# Designing a nanobody against a bacterial L,D-transpeptidase domain protein

The target is a bacterial protein containing an L,D-TPase catalytic domain: MWTRTRQTALPALLFAGLAACTADPYLEPLPRDDAGNAEASASQSAGQGTDQAEARKALLPRLADKVIVDKGRRQLHLVDDGQVFLTFKVALGSKPSGPKRAEGDGRTPEGSYVLDWRNPDSRFYRSIHISYPSPGDIRRARREGVDPGDNIMIHGLPADFEWMGRSHALTDWTEGCIAVTNEEMDLIWKSVPPGTPIEIRP

The starting binder is a 116-residue nanobody (VHH): EVQLVESGGGLVQAGGSLRLFCAASGFTSDSLFTAWLRQAPGKRREWVALIFKNGILDYADSVKDRFTISRDNAKNTVSLQMNSLKPEDTAIYFCARLMRDLRILWGQGTQVTVSS

Predicted structure:
Amino acid sequence: MWTRTRQTALPALLFAGLAACTADPYLEPLPRDDAGNAEASASQSAGQGTDQAEARKALLPRLADKVIVDKGRRQLHLVDDGQVFLTFKVALGSKPSGPKRAEGDGRTPEGSYVLDWRNPDSRFYRSIHISYPSPGDIRRARREGVDPGDNIMIHGLPADFEWMGRSHALTDWTEGCIAVTNEEMDLIWKSVPPGTPIEIRP
Amino acid sequence: EVQLVESGGGLVQAGGSLRLFCAASGFTSDSLFTAWLRQAPGKRREWVALIFKNGILDYADSVKDRFTISRDNAKNTVSLQMNSLKPEDTAIYFCARLMRDLRILWGQGTQVTVSS
């Protein structure tokens, strides 16, 4: 696939485009993100200021080797070597209990997936694709005669209600995506490279 | 097309009170929240109070304890009781409602002026 052929064409209904969760019409790989300046890291002594600036750039930001979403607690954790180093409150799909089984059911998936692609120019600020449906999800949906859905993302907030900040997560408003604030999305963006596994728990 | 209509604005002395109302023209039953925002002259629009579908409330720090948001589902209205008003509360007050399809409906605003 990838990017450029994408005009239309493509396998999947082209992104069903069903708005609520994320109708991102394309997945854009990261161009080298020089924002690499999520500044979690910045401790330096004066005598090493220049080296610290270089090291700070080289030590930025701590990278996750796994993402864990705890749906019951509405938390998303960035994990490195078994240690959680950032936690965010999230909003989930409007039917937050139980795994997603069908397009339009308002549920957030449960299980193990990969954060495989990301879109820097999303209607929801930025988004990172979760590899739902898995082959198992697809087989189950076929047995049940339903469309499993697609386009499940971790994403920020649209500009029109960025002003809500963290209050957005006082309700589960997505159609199955996992939403954070735009500031939190920036931290996730810098810490979660494509290919990072994600586990979405009940 | 559903529109929101604000009412209840006006001129009031500092220390006074006003109640604003936000009513939907037309039918709208599937909203995620209703909010009050305000825009003072020369400033950005800022949120003031929120009421979510599930009844959770939230307020900006600058109005906490002075303003109370409430909802009447039978009349499909949301109100904002504003007590102990200050000149700094002078602004155009807007209501906004986030729909489940993520469209935001905006009212046209009502002026509140607090004189010292």
């Amino acid at each position: 696939m990838w990017t450029r052929t994408r005009q239309t064409a493509l396998p999947a209904l082209l992104f069903a485009g069903l708005a609520a969760c994320t109708a991102d019409p394309y997945l854009e790989p990261l161009p080298r993100d020089d924002a690499g300046n999520a500044e979690a890291s910045a401790s330096q002594s004066a005598g090493q200021g220049t080296d610290q600036a270089e090291a700070r750039k080289a030590l930025l930001p701590r990278l996750a080797d796994k993402v864990i979403v705890d749906k019951g607690r509405r938390q998303l954790h960035l994990v490195d070597d078994g240690q959680v180093f950032l936690t965010f409150k999230v909003a989930l799909g409007s039917k937050p209990s139980g795994p997603k089984r069908a397009e339009g059911d308002g549920r957030t998936p449960e299980g193990s997936y990969v954060l495989d692609w990301r879109n820097p120019d999303s209607r929801f600020y930025r988004s990172i694709h979760i590899s739902y449906p898995s082959p198992g999800d697809i087989r189950r949906a076929r047995r049940e005669g339903v469309d499993p859905g697609d386009n499940i993302m971790i994403h920020g907030l649209p500009a029109d209600f960025e002003w809500m900040g963290r209050s957005h997560a006082l309700t589960d408003w997505t159609e199955g995506c996992i939403a954070v604030t735009n500031e939190e999305m920036d931290l996730i963006w810098k810490s979660v490279p494509p290919g990072t596994p994600i586990e979405i728990r009940p | 097309e559903v529109q929101l209509v604000e009412s209840g604005g006006g001129l009031v002395q500092a220390g006074g009170s006003l109640r604003l109302f936000c009513a939907a023209s037309g039918f709208t039953s599937d909203s995620l929240f209703t909010a009050w925002l305000r825009q003072a002259p020369g400033k950005r629009r800022e949120w003031v109070a929120l009421i979510f579908k599930n009844g959770i409330l939230d307020y900006a720090d600058s109005v906490k304890d002075r303003f109370t948001i409430s909802r009447d589902n039978a009349k499909n209205t949301v109100s904002l009781q504003m007590n102990s008003l200050k000149p700094e509360d002078t602004a155009i007050y807007f209501c906004a409602r986030l729909m489940r399809d993520l469209r935001i409906l905006w009212g046209q605003g009502t002026q509140v002026t607090v004189s010292s």

The site on the target comprises helical residues Trp163, Met164, Ser167 and His168, together with loop residues Gly104, Arg123, Phe124, Pro158, Asp160, Phe161, Leu170, Thr171, Trp173, Thr174 and Glu175. Much of this surface is aromatic or aliphatic, with polar and charged groups interspersed. Residues are numbered sequentially along each chain, without an antibody numbering scheme.

All structures and effects on binding are computed rather than measured, and reflect how a structure prediction model judges the interface. Each round makes a substitution in the incumbent, the best design so far, and compares the two. The first incumbent is the starting nanobody, which the model cannot place on the target with confidence.

## The three CDR loops

Round 1 makes Leu32→Lys in the binder's CDR1, and the change is predicted to be neutral. A branched hydrocarbon gives way to a longer, flexible side chain with a positive tip. Neither version has a dependable pose, so there are no contacts to compare and little to learn about what this position faces. The incumbent keeps Leu32.

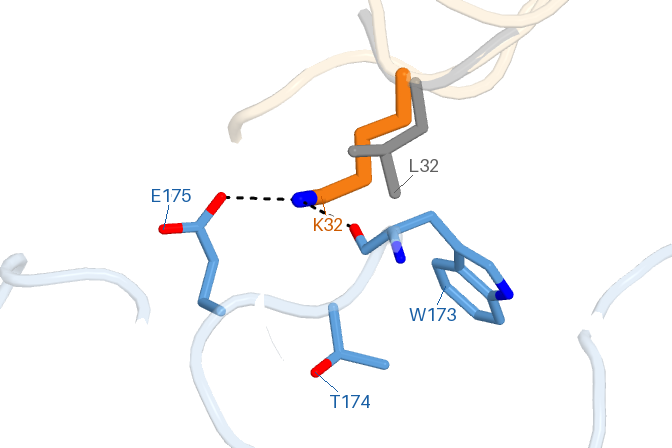
Leu32→Lys near target Trp173, Thr174 and Glu175, with the old binder overlaid on the new pose, the old side chain gray, the new one orange and target residues blue. Here and below, any dashes link polar atoms that lie close in one sampled model; some don't hold up in repeat predictions, and the text doesn't count them.

In round 2, Phe52→Tyr in CDR2 is predicted to impair binding. The substitution adds just a hydroxyl to the ring, a group that is costly to bury without a hydrogen-bonding partner. Both placements are uncertain, however, so contacts cannot tell us whether that is the cause. Phe52 stays.

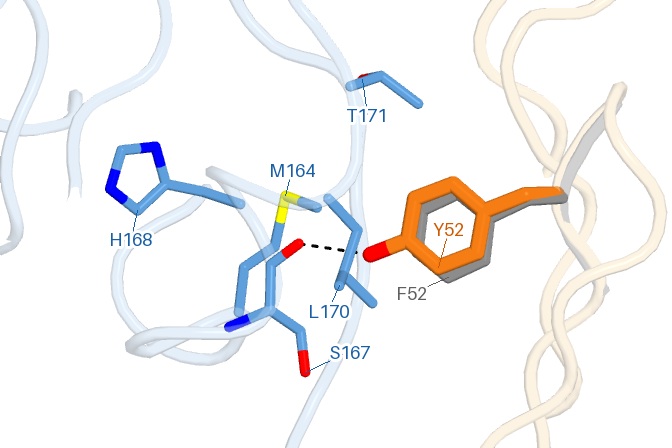
Phe52→Tyr beside target Met164, Ser167, His168, Leu170 and Thr171, with the old binder overlaid on the new pose.

Round 3 introduces Leu102→Asp in CDR3, for a large predicted gain. The nanobody now adopts a well-defined pose, with Asp102 resting against target Ala20 and Phe124. These modest contacts hardly explain so large an effect. One possibility is that a short, charged side chain suits a partly exposed position better than leucine, or favors a CDR3 shape that fits the site. The Asp102 design becomes the incumbent.

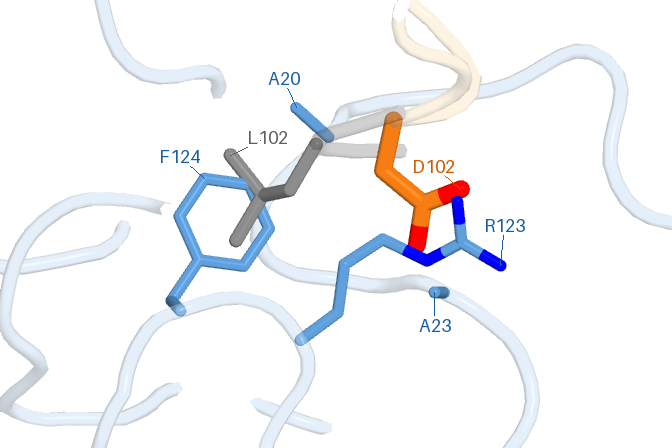
Leu102→Asp among target Ala20, Ala23, Arg123 and Phe124, with the old binder overlaid on the new pose.

## CDR1 and CDR2 against the helix and adjoining loops

With Asn54→Leu in CDR2, round 4 brings a large predicted loss. The incumbent's Asn54 both touches target Thr171 and hydrogen bonds to it, whereas the variant has no reliable placement. Leucine is close to asparagine in size and branching, but its side chain cannot donate or accept a hydrogen bond. The polar pairing therefore appears to matter more than simply filling the space, and Asn54 is retained.

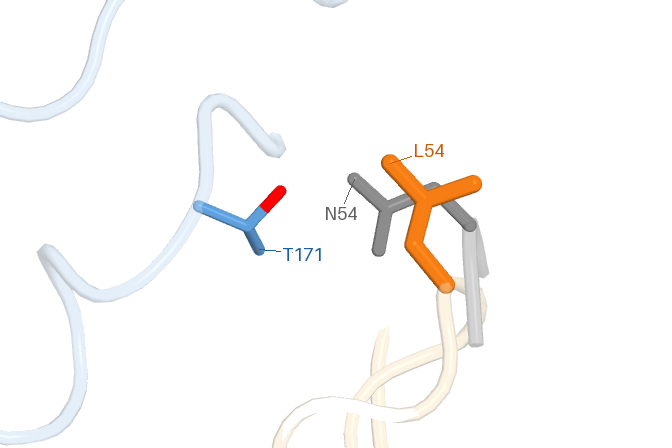
Asn54→Leu next to target Thr171.

Round 5 tests Leu32→Gly, and the modelled interface deteriorates sharply. In the incumbent, this CDR1 leucine lies against target Ala20 and Trp173; with glycine, the model is no longer sure where the binder sits. Removing the side chain takes away the surface that meets the tryptophan and also loosens the backbone, and either effect could contribute. The substitution is discarded.

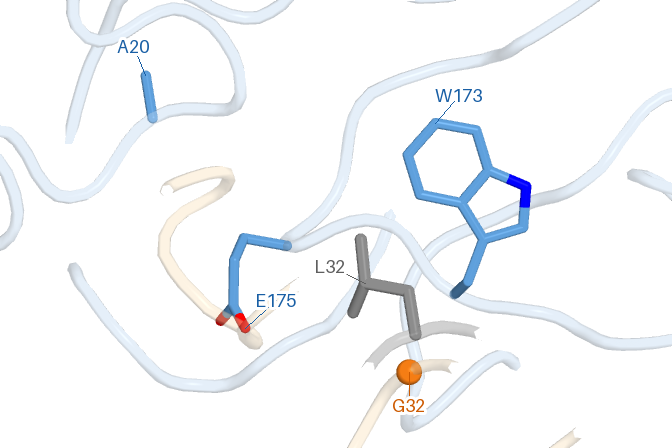
Leu32→Gly near target Ala20, Trp173 and Glu175.

Phe33→Gln, the CDR1 substitution of round 6, is predicted to be strongly deleterious. The binder's Phe33 nestles among target Phe161, Met164 and Trp173, where aromatic rings and a methionine offer good partners for another ring. The glutamine variant loses the defined pose. A flexible amide probably covers this hydrophobic cluster poorly and pays a penalty for leaving water, so the incumbent is unchanged.

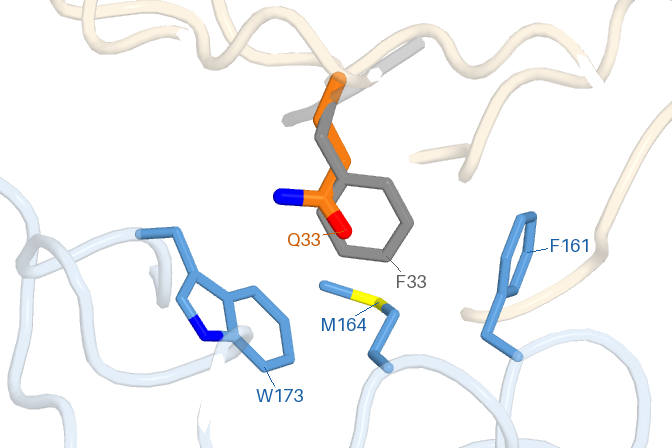
Phe33→Gln facing target Phe161, Met164 and Trp173, with the variant overlaid on the earlier design's pose.

In round 7, Leu50→Met in CDR2 gives a large predicted loss. Leu50 contacts target Met164 on the helix, and the methionine variant cannot be positioned confidently. Both side chains are hydrophobic and similar in volume, so the lost contact alone does not account for the size of the effect. The compact, branched shape of leucine may fit better than a flexible, linear chain. Leu50 remains.

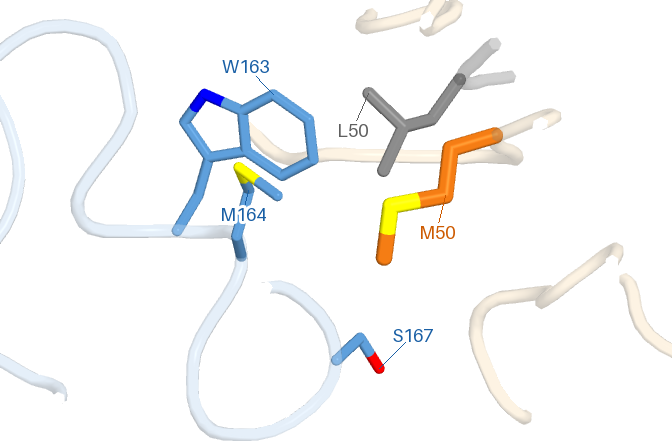
Leu50→Met beside target Trp163, Met164 and Ser167.

Round 8 makes Phe52→Pro, which is predicted to impair binding severely. In the incumbent, this CDR2 ring spans target Met164, His168, Leu170, Thr171 and Trp173. With proline, no convincing pose survives. Proline offers far less surface and constrains the backbone, possibly distorting the loop. Taken with the less certain tyrosine result, this suggests a preference for a large ring without a polar tip, and Phe52 is kept.

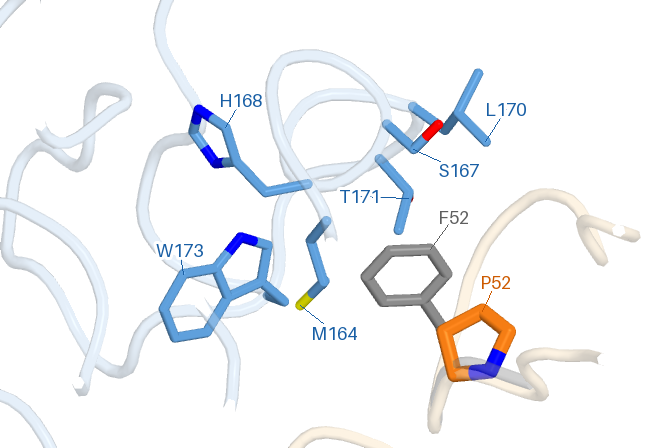
Phe52→Pro among target Met164, His168, Leu170, Thr171 and Trp173, with the variant overlaid on the earlier design's pose.

## CDR3 and the rim of the site

For Ile104→Tyr in the binder's CDR3, round 9 returns a large predicted loss. Ile104 sits against target Pro158, Asp160 and Phe161, while the tyrosine variant has no settled position. An aromatic residue might seem a natural partner for proline and phenylalanine, but its longer, rigid side chain may not fit the space that isoleucine occupies. The incumbent keeps Ile104.

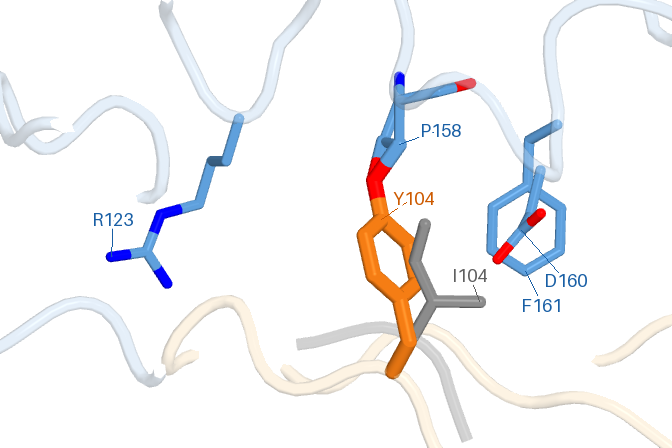
Ile104→Tyr near target Arg123, Pro158, Asp160 and Phe161.

Round 10 tries Asp102→Val, and the modelled interface deteriorates, though less drastically, and the pose remains defined. Whereas Asp102 touches target Ala20 and Phe124, Val102 touches Arg123 and Phe124 and hydrogen bonds to Arg123 through its backbone. Elsewhere, binder Phe33 loses contact with target Trp173, and binder Ile56 with target Thr171. A new local bond thus seems to come at the expense of the fit across the other loops, which is why the whole interface needs inspecting. Asp102 stays.

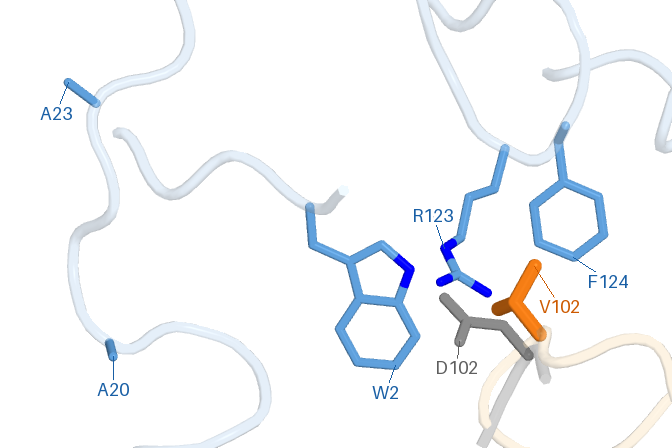
Asp102→Val near target Ala20, Ala23, Arg123 and Phe124.

Ile56→Arg, made in CDR2 in round 11, is predicted to be highly deleterious. Ile56 leans on target Thr171, the residue that binder Asn54 also engages, and the arginine variant leaves the placement unresolved. A compact aliphatic group can cover the small threonine side chain, while a long, charged one may find no suitable partner here. The substitution is not carried forward.

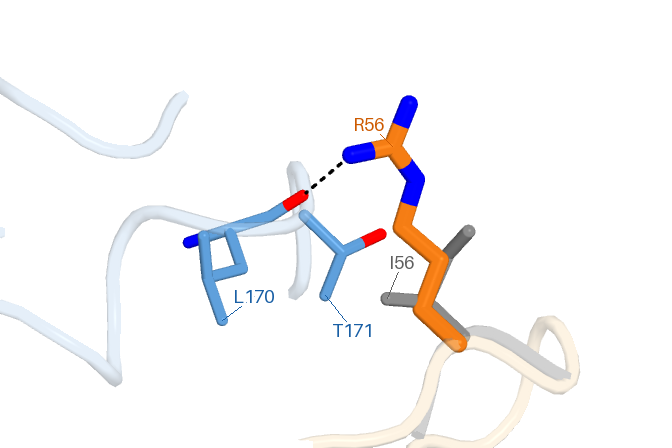
Ile56→Arg beside target Leu170 and Thr171.

In round 12, Asp101→Tyr in CDR3 is predicted to impair binding greatly. Asp101 touches only target Gly17, in the N-terminal stretch of the chain, yet the variant has no trustworthy pose. So sparse a contact does not explain the result. The bulky ring could crowd the target, or the aspartate could help shape CDR3. Asp101 is retained.

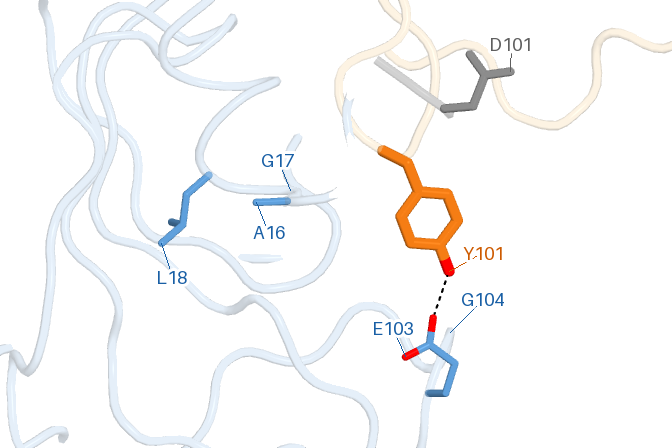
Asp101→Tyr near target Ala16, Gly17, Leu18, Glu103 and Gly104.

Round 13 substitutes Asp102→Ile, with a large predicted loss. The aspartate's contacts with target Ala20 and Phe124 give way to an uncertain placement of the whole binder. Leucine, valine and isoleucine have now all fared worse than aspartate, with the smallest of them alone keeping a defined pose. This position seems to disfavor hydrophobic bulk despite the neighboring phenylalanine, and the incumbent stands.

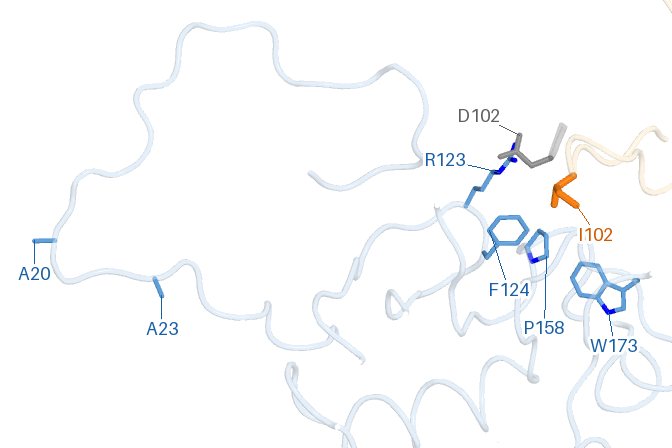
Asp102→Ile near target Ala20, Arg123, Phe124, Pro158 and Trp173.

Arg100→Leu follows in round 14, and the modelled interface deteriorates badly. In the incumbent, this CDR3 arginine lies against target Glu175 and forms a salt bridge with it, while its backbone hydrogen bonds to the backbone of target Ala20. The leucine variant cannot be placed reliably. Leucine could in principle keep the backbone bond, but it has neither the charge nor the reach of arginine, making the missing salt bridge the likelier cause. Arg100 remains.

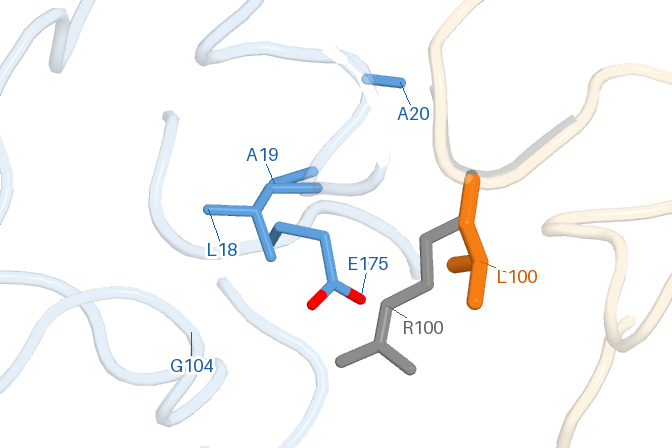
Arg100→Leu near target Ala20, Gly104 and Glu175, with the variant overlaid on the earlier design's pose.

## The flanks at Trp173 and Phe124

Round 15 makes Leu32→Lys in CDR1, now alongside Asp102, and yields a large predicted gain. Leu32 touches target Ala20 and Trp173, whereas Lys32 keeps only the tryptophan contact. Binder Asp102 also parts from Ala20. Lysine's methylene groups can lie along an indole ring, supplying surface that glycine lacks, while its charged tip can stay in water. Target Glu175 is nearby and might favor that charge, but no salt bridge to Lys32 is seen, so the contacts explain the gain only partly.

The same substitution is predicted to be neutral in round 1, and the two backgrounds differ only at position 102. Its benefit appears to depend on the binder already having a defined pose. The design with Lys32 and Asp102 becomes the incumbent.

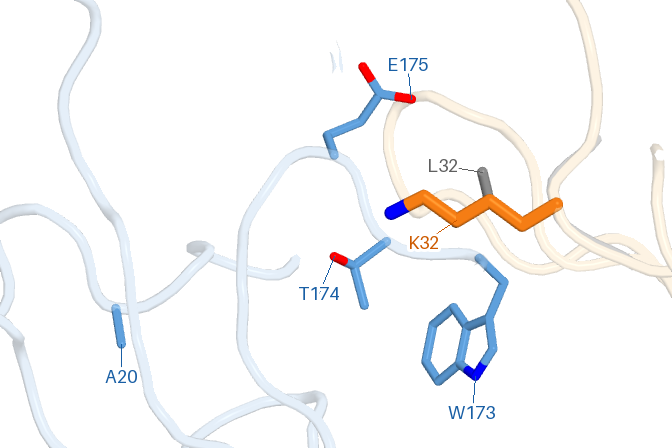
Leu32→Lys near target Ala20, Trp173, Thr174 and Glu175.

In round 16, Asp102→Phe is predicted to be strongly deleterious. In the current incumbent, Asp102 touches target Phe124 and hydrogen bonds through its backbone to target Arg123. Phenylalanine might be expected to stack with Phe124, but the model instead loses confidence in the pose. As with the aliphatic residues, hydrophobic bulk seems ill suited here, and Asp102 is kept.

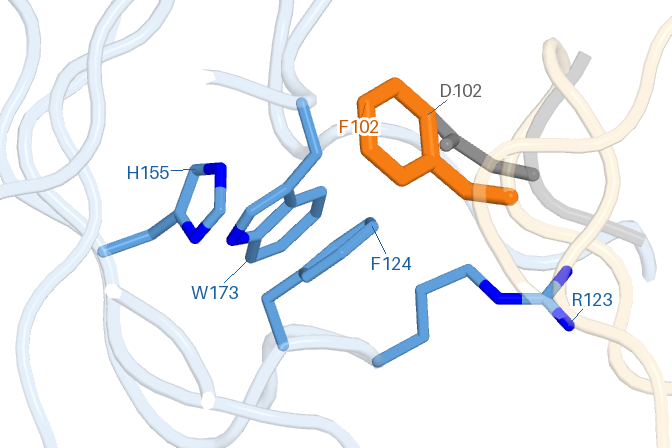
Asp102→Phe near target Arg123, Phe124, His155 and Trp173, with the variant overlaid on the earlier design's pose.

## The interface as a whole

The best design carries Leu32→Lys and Leu102→Asp, has a confidently modelled interface and is predicted to bind far better than the starting nanobody.

Its sequence is: EVQLVESGGGLVQAGGSLRLFCAASGFTSDSKFTAWLRQAPGKRREWVALIFKNGILDYADSVKDRFTISRDNAKNTVSLQMNSLKPEDTAIYFCARLMRDDRILWGQGTQVTVSS

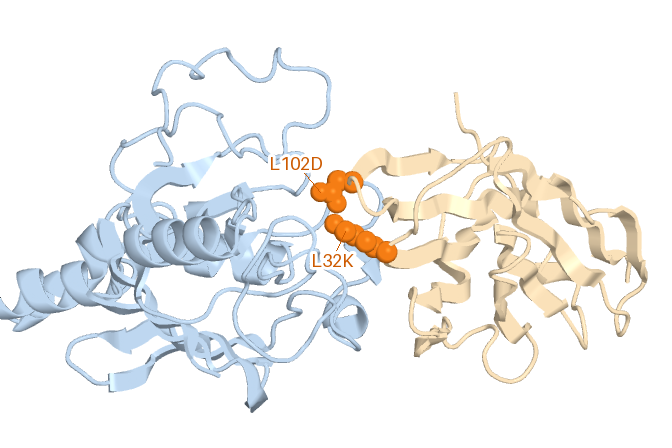
The whole complex, with the target pale blue, the binder pale orange and the side chains that differ from the start as orange spheres.

The predictions favor a hydrophobic center built on binder Phe33, Leu50 and Phe52, which together cover target Phe161, Trp163, Met164, His168 and Trp173. Compact aliphatic side chains extend it, with binder Ile56 on target Thr171 and binder Ile104 on target Pro158, Asp160 and Phe161.

Other modelled contacts are untested by substitution. Binder Ala35, Leu37 and Trp47 meet target Trp163, binder Ala96 and Leu98 meet target Phe161, and Leu98 also reaches Phe124 and Trp173. Binder Asp58 and Trp106 hydrogen bond to target Ser167 and Asp160, respectively.

Around this center, the predictions favor polar and charged residues. Binder Asn54 hydrogen bonds to target Thr171, and binder Arg100 pairs with target Glu175 and the backbone of target Gly104. Binder position 32 does best with a long, positively tipped side chain against target Trp173, and position 102 with a short, acidic one beside target Arg123 and Phe124.

In the binder, the predictions argue against hydrophobic replacements at 54, 100 and 102, larger aromatic residues at 101 and 104, and glycine at 32. They likewise disfavor an amide at 33, a long charged chain at 56, and even methionine at 50, and they support leaving the phenylalanine at 52 intact.